Designing a minibinder against a fasciclin-repeat protein

The target is an uncharacterized surface protein containing fasciclin (FAS1) repeats, and the sequence used here may be a single domain of it.

Target sequence: MANDIVTIASTESKTLAAAVTAAGLVETLQSDGPFTVFAPNDAAFADIQSSVDTLLKPENKADLANVLTYHVVSGKANAADLTDGQELTTVQGGKLQVSIKDGVVKIGNATVTAADIEASNGVIHVIDTVLLP

Starting sequence of the 80-residue minibinder: MEFYGYEIIKNDDKTVKLINKKGEELIFYYDDYKNYKEEEIYEDVLEIVKEFVKEDGLSEGKVYIIAANITLNLLNFRKQ

The site is mostly helical. The target offers nonpolar surface at Ala18, Ala22, Val26, Leu56 and Pro58, alongside polar Thr21 and charged residues such as Lys14, Glu27, Lys57 and Lys61. The binder faces it mainly with two helices. All structures and binding effects described here are computed predictions rather than measurements.

Step 1. Problem: Leu72, in the binder's second helix, rests against target Val6 and Val26. If leucine 72 to phenylalanine were the only difference from the starting design, would binding remain the same? Solution: No, it is predicted to decrease. Phe72 keeps target Val6 and reaches Ser10, but loses Val26. The rigid ring probably fits this space less well than a branched chain, and leucine stays.

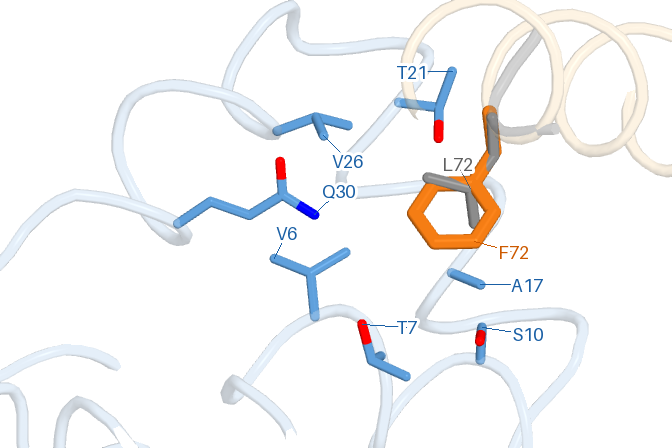
Leucine 72 to phenylalanine, with the old side chain in gray, the new one in orange, and target residues including Val6, Ser10 and Val26 in blue. The close-ups each come from a single predicted structure, whose polar contacts are dashed; a bond that most other predictions lack is treated as absent in the text.

Step 2. Problem: Ile65, also in the second helix, touches target Ala18. Does isoleucine 65 to phenylalanine help, hurt or make no difference? Solution: It hurts predicted binding and is dropped. Phe65 touches target Lys14 as well as Ala18, but the backbone hydrogen bond from binder Glu2 to target Lys14 disappears. The added contact may come at the price of disturbing that lysine.

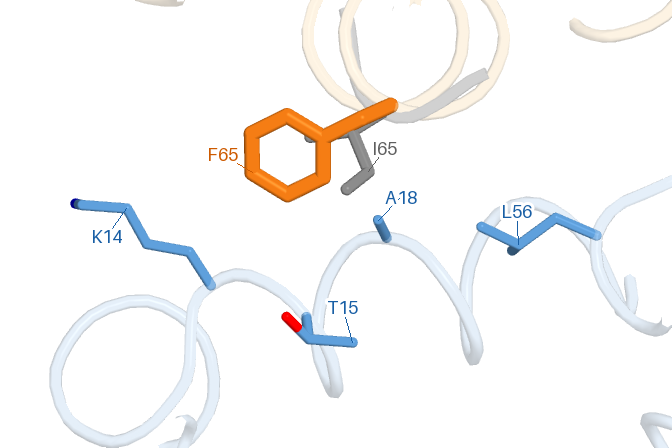
Isoleucine 65 to phenylalanine, beside target Lys14, Thr15, Ala18 and Leu56.

Step 3. Problem: Ala68, in the binder's second helix, lies against target Ala18 and Thr21. Does alanine 68 to valine favour or disfavour binding? Solution: It strongly disfavours predicted binding, so alanine stays. The variant cannot be placed reliably on the target, leaving its contacts unknown. The helices may approach too closely here to admit a branched side chain.

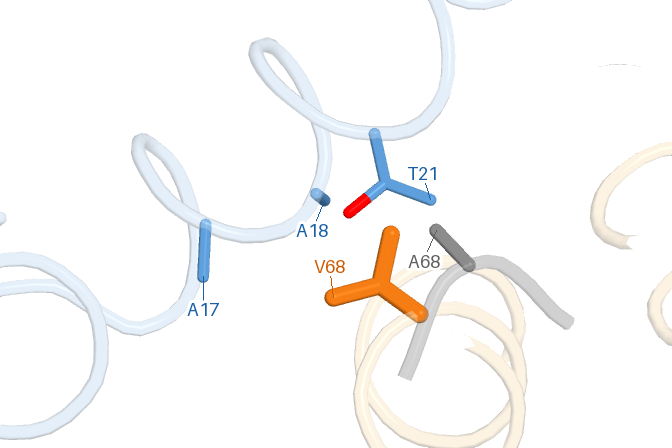
Alanine 68 to valine, beside target Ala17, Ala18 and Thr21.

Step 4. Problem: Glu38, in the binder's first helix, touches target Gly24 and Val26 and hydrogen-bonds to the backbone of Leu25, Val26 and Glu27, although it lies near the negative charge of Glu27. With glutamate 38 to leucine as the only change, would binding remain the same? Solution: No, it is expected to decrease, and the bound arrangement becomes uncertain. Leucine removes the like charge, but its side chain cannot accept hydrogen bonds, which are probably worth more than the repulsion costs. Glutamate stays.

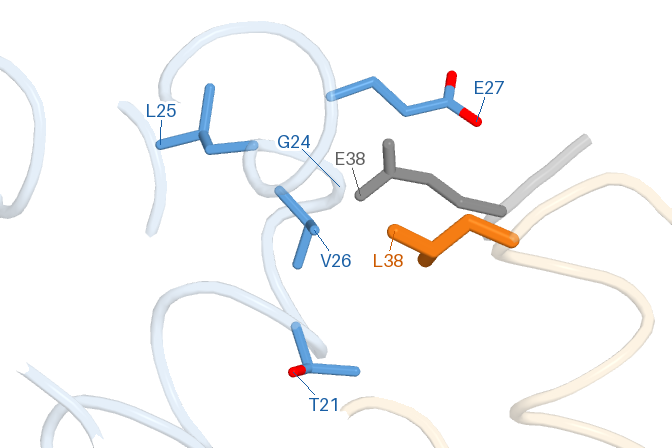
Glutamate 38 to leucine, beside target Gly24, Leu25, Val26 and Glu27.

Step 5. Problem: Tyr64, in the binder's second helix, lies across target Leu56, Lys57 and Pro58. How does tyrosine 64 to isoleucine rate: helpful, harmful or neutral? Solution: Very harmful to modelled binding, and it is discarded. No dependable complex emerges, but a shorter, branched side chain plausibly cannot cover the surface that the flat ring spans.

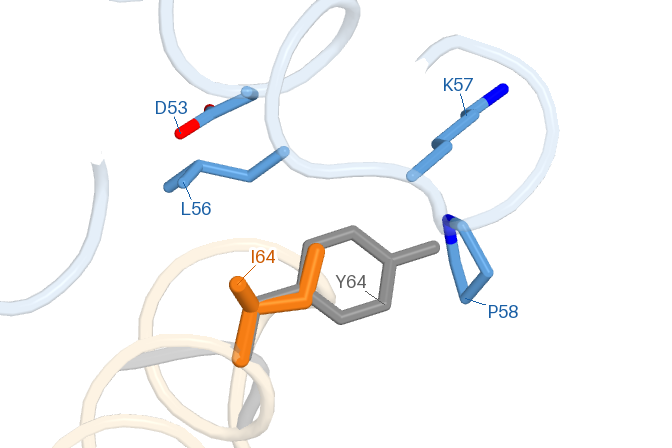
Tyrosine 64 to isoleucine, overlaid on the earlier design's pose, beside target Asp53, Leu56, Lys57 and Pro58.

Step 6. Problem: Binder Leu72 still sits against target Val6 and Val26. Does leucine 72 to alanine favour or disfavour binding? Solution: It heavily disfavours predicted binding, with no trustworthy placement of the binder. A lone methyl group probably leaves the valines uncovered. Since phenylalanine also loses, the position appears to suit leucine's intermediate size, and leucine is retained.

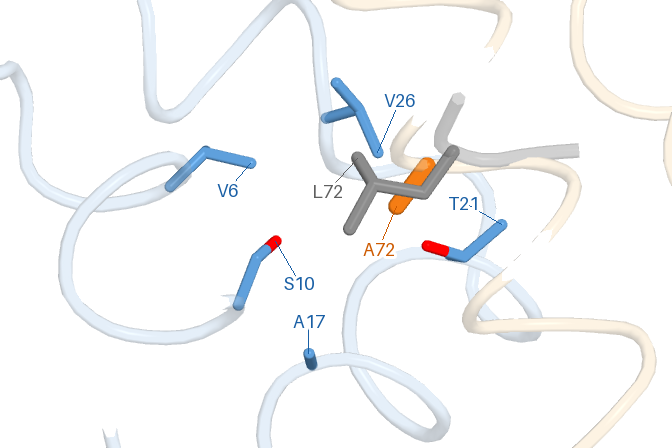
Leucine 72 to alanine, beside target Val6, Ala17, Thr21 and Val26.

Step 7. Problem: Glu39, in the binder's first helix, forms a salt bridge with target Lys61. If glutamate 39 to lysine were the only difference from the best design so far, would binding remain the same? Solution: No, it is predicted to fall sharply, and the replacement is dropped. The resulting geometry is in doubt, but reversing the charge likely turns attraction to target Lys61 into repulsion.

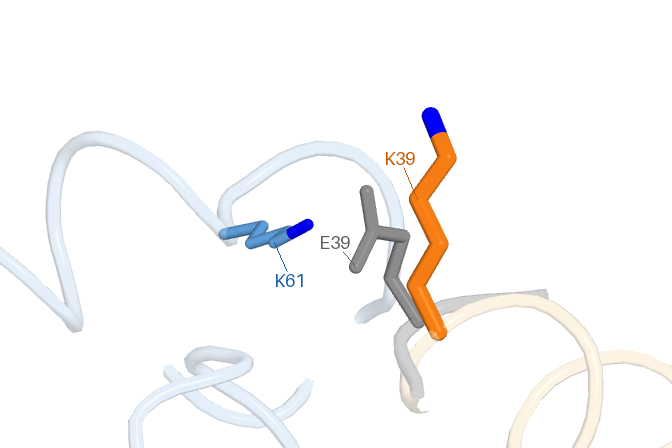
Glutamate 39 to lysine, beside target Lys61.

Step 8. Problem: Binder Ala68 meets target Ala18 and Thr21. Does alanine 68 to leucine help, hurt or make no difference? Solution: It hurts computed binding badly and gives no credible bound structure. Leucine suits helices better than valine does, yet both lose, which points to bulk as the likely shared problem. Alanine remains.

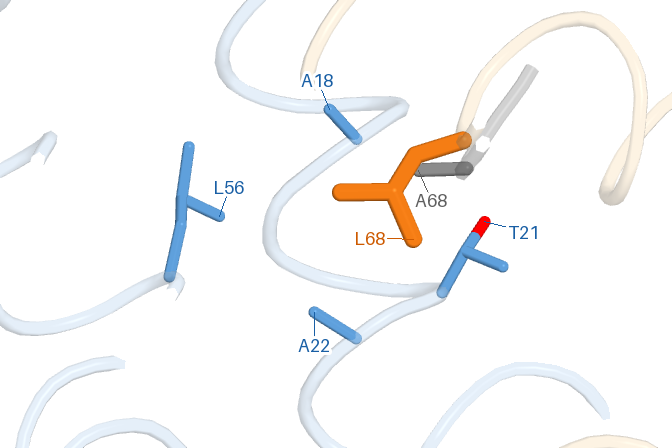
Alanine 68 to leucine, beside target Ala18, Thr21, Ala22 and Leu56.

Step 9. Problem: Binder Tyr64 covers target Leu56, Lys57 and Pro58. Is binding favoured or disfavoured by tyrosine 64 to glutamine? Solution: It is strongly disfavoured in the prediction, and the new contacts cannot be assigned. Neither polar glutamine nor nonpolar isoleucine stands in for tyrosine, suggesting that its broad aromatic face matters. The starting design remains the best design so far.

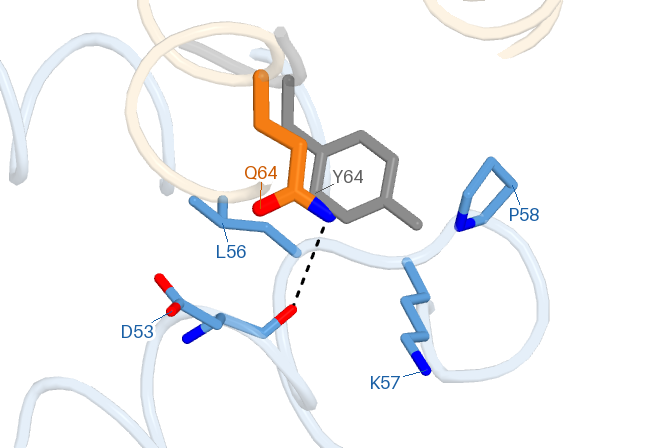
Tyrosine 64 to glutamine, beside target Asp53, Leu56, Lys57 and Pro58.

Step 10. Problem: Binder Glu39 pairs with the positive charge of target Lys61. With glutamate 39 to aspartate as the only change, would binding remain the same? Solution: No, it is predicted to increase. Asp39 makes the same salt bridge, so the contacts alone do not explain the gain. A shorter acid may give up less freedom of movement on pairing. Asp39 is carried forward in the best design so far.

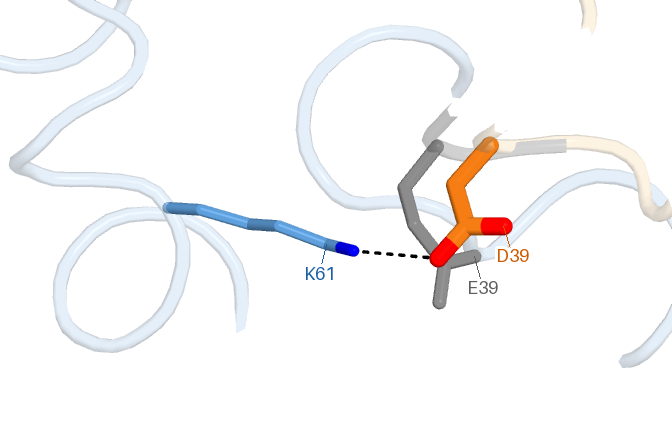
Glutamate 39 to aspartate, beside target Lys61.

Step 11. Problem: Binder Glu38 now touches target Gly24, Val26 and Glu27 and keeps its hydrogen bonds to the target backbone. How does glutamate 38 to phenylalanine rate: helpful, harmful or neutral? Solution: Very harmful to predicted binding, with the binder's position left unresolved. Like leucine, phenylalanine cannot supply those hydrogen bonds, and its ring may also crowd the backbone. Glutamate is kept.

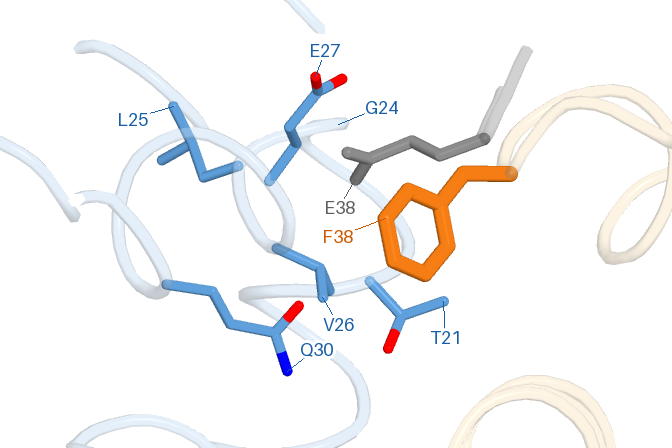
Glutamate 38 to phenylalanine, beside target Gly24, Leu25, Val26, Glu27 and Gln30.

Step 12. Problem: Asn69, in the binder's second helix, only grazes target Lys14 and Ala17. Does asparagine 69 to valine favour or disfavour binding? Solution: It greatly disfavours modelled binding, yields no reliable complex and is discarded. Such light contacts do not account for so large a loss. Valine branches close to the backbone, which might strain the helix or hinder its approach.

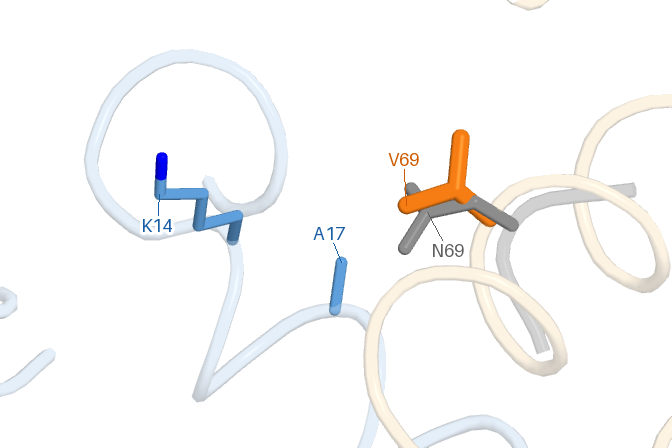
Asparagine 69 to valine, beside target Lys14 and Ala17.

Step 13. Problem: Tyr36 lies in a binder loop and has no consistent contact with the target. If tyrosine 36 to methionine were the only difference, would binding remain the same? Solution: No, it is expected to decrease, so tyrosine stays. Met36 makes no lasting contact either, and the interface offers no explanation. The ring may help support the binder's own structure near Glu38.

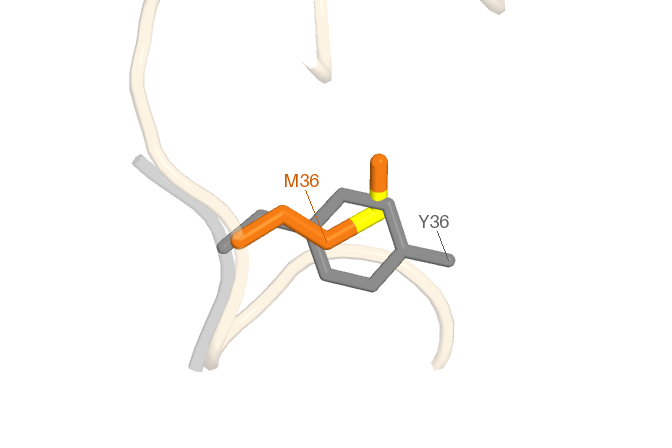
Tyrosine 36 to methionine, with no target residue near enough to be drawn.

Step 14. Problem: Gly61, in the binder's second helix, just brushes target Asp53 and Leu56. Does glycine 61 to tyrosine help, hurt or make no difference? Solution: It helps predicted binding greatly. Tyr61 settles against target Val52 and Leu56 and hydrogen-bonds to target Thr15. Elsewhere, binder Glu60 gains a salt bridge with target Lys57, binder Leu72 picks up target Ala17, and binder Ile65 shifts from target Ala18 to Lys14, while binder Met1 and Glu2 lose their contacts with that lysine. Tyrosine probably fills space that glycine leaves empty, covering nonpolar surface with its ring while its hydroxyl finds a polar partner. Replacing glycine may also steady the helix. Tyr61 joins Asp39 in the best design so far.

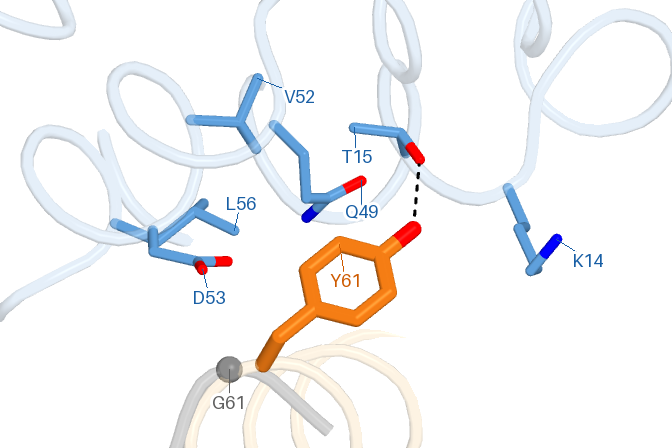
Glycine 61 to tyrosine, beside target Thr15, Val52, Asp53 and Leu56.

Step 15. Problem: Binder Ile65 now leans on target Lys14. Is binding favoured or disfavoured by isoleucine 65 to methionine? Solution: Predicted binding is disfavoured, although Met65 touches both target Lys14 and Thr15. As with phenylalanine, reaching further brings no benefit. Compact isoleucine probably fits the space better, and it stays.

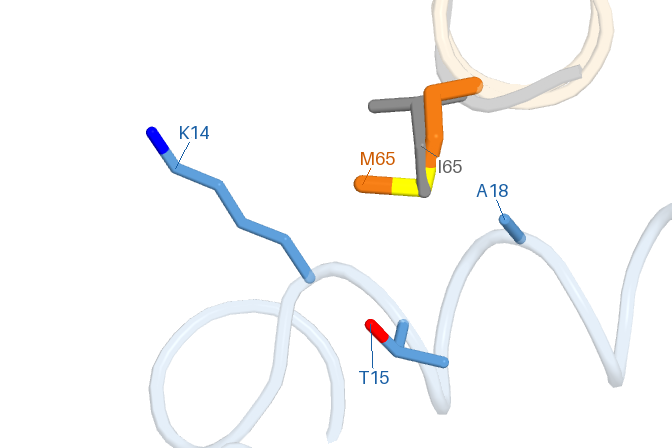
Isoleucine 65 to methionine, beside target Lys14, Thr15 and Ala18.

Step 16. Problem: Asn76, late in the binder's second helix, has only glancing contact with target Gln30. With asparagine 76 to leucine as the only change, would binding remain the same? Solution: No, it is predicted to drop steeply, and asparagine is kept. Leu76 still only skims target Gln30, so the local contact does not explain the loss. Binder Tyr42, Glu60 and Tyr64 lose target Thr21, Lys57 and Pro58 respectively, while binder Met1 and Glu2 regain target Lys14 and binder Asp39 presses against target Lys61. These scattered changes suggest that the whole binder sits less favourably.

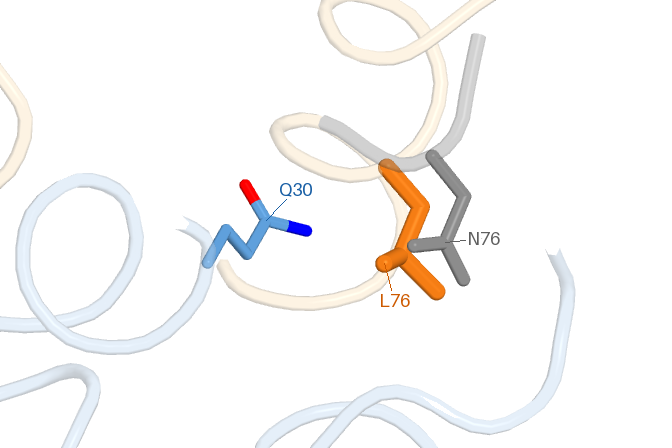
Asparagine 76 to leucine, beside target Gln30.

Step 17. Problem: With Asp39 and Tyr61 in the binder, its Leu72 touches target Ala17 and Val26. Does leucine 72 to phenylalanine favour or disfavour binding in this setting? Solution: It strongly disfavours computed binding and is dropped. Phe72 keeps target Val26 but trades Ala17 for Val6. Binder Tyr42 exchanges target Thr21 for a hydrogen bond to the backbone of target Leu56, and binder Asp39 and Glu43 gain packing against target Lys61 and Pro58 respectively. Binder Glu60 loses its salt bridge to target Lys57, and binder Tyr64 loses target Pro58. The larger ring may tilt the helix, disturbing contacts at its other end.

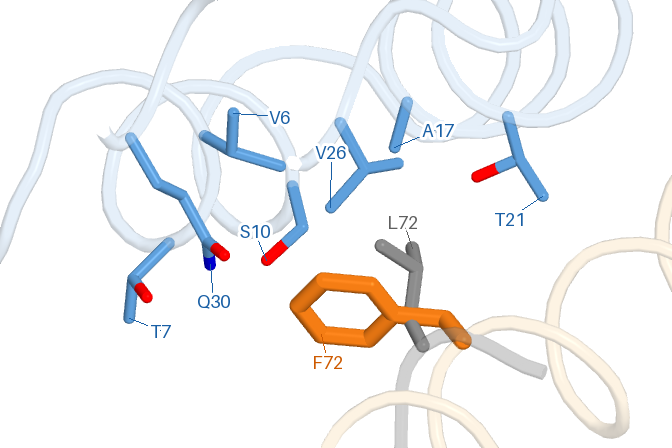
Leucine 72 to phenylalanine, beside target Val6, Ala17, Thr21 and Val26.

The best design overall carries glutamate 39 to aspartate and glycine 61 to tyrosine. It is predicted to bind far better than the starting design, and its interface is modelled with confidence.

Final sequence: MEFYGYEIIKNDDKTVKLINKKGEELIFYYDDYKNYKEDEIYEDVLEIVKEFVKEDGLSEYKVYIIAANITLNLLNFRKQ

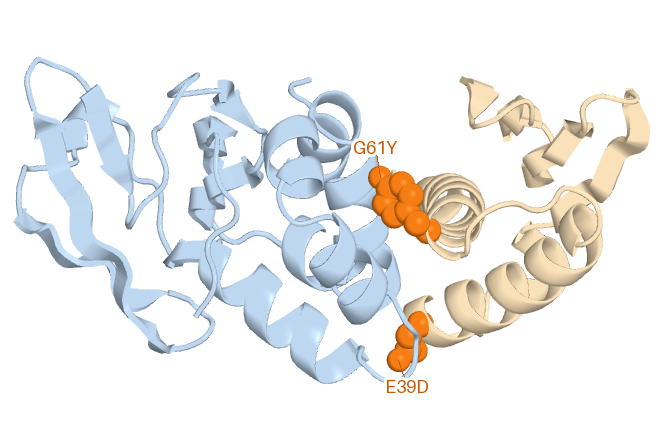
The whole final complex, with the target in pale blue, the binder in pale orange, and the binder's changed side chains, Asp39 and Tyr61, as orange spheres.

Against this target, the predictions favour a second helix whose side chains match the available space. On the binder, that means tyrosine at 61 to reach target Thr15, Val52 and Leu56, and a broad ring at 64 to cover target Leu56 through Pro58. It also means compact isoleucine at 65, small alanine at 68 opposite target Ala18 and Thr21, and medium-sized leucine at 72 beside target Val26.

In the binder's first helix, the predictions favour acids: glutamate at 38 to hydrogen-bond with the target backbone from Leu25 to Glu27, and aspartate over glutamate at 39 to pair with target Lys61. The modelled interface also includes packing by binder Phe3, Tyr42, Thr71 and Leu75, and salt bridges from binder Glu60, Arg78 and Lys79 to target Lys57, Glu27 and Asp4 respectively, though no replacement tests these positions.

The predictions argue against nonpolar residues at binder position 38, a positive charge at 39, loss of the ring at 64, longer side chains at 65 or 68, and a much smaller or larger one at 72. They also favour keeping binder Tyr36, Asn69 and Asn76 over the nonpolar replacements tried, even though these residues make little or no contact with the target.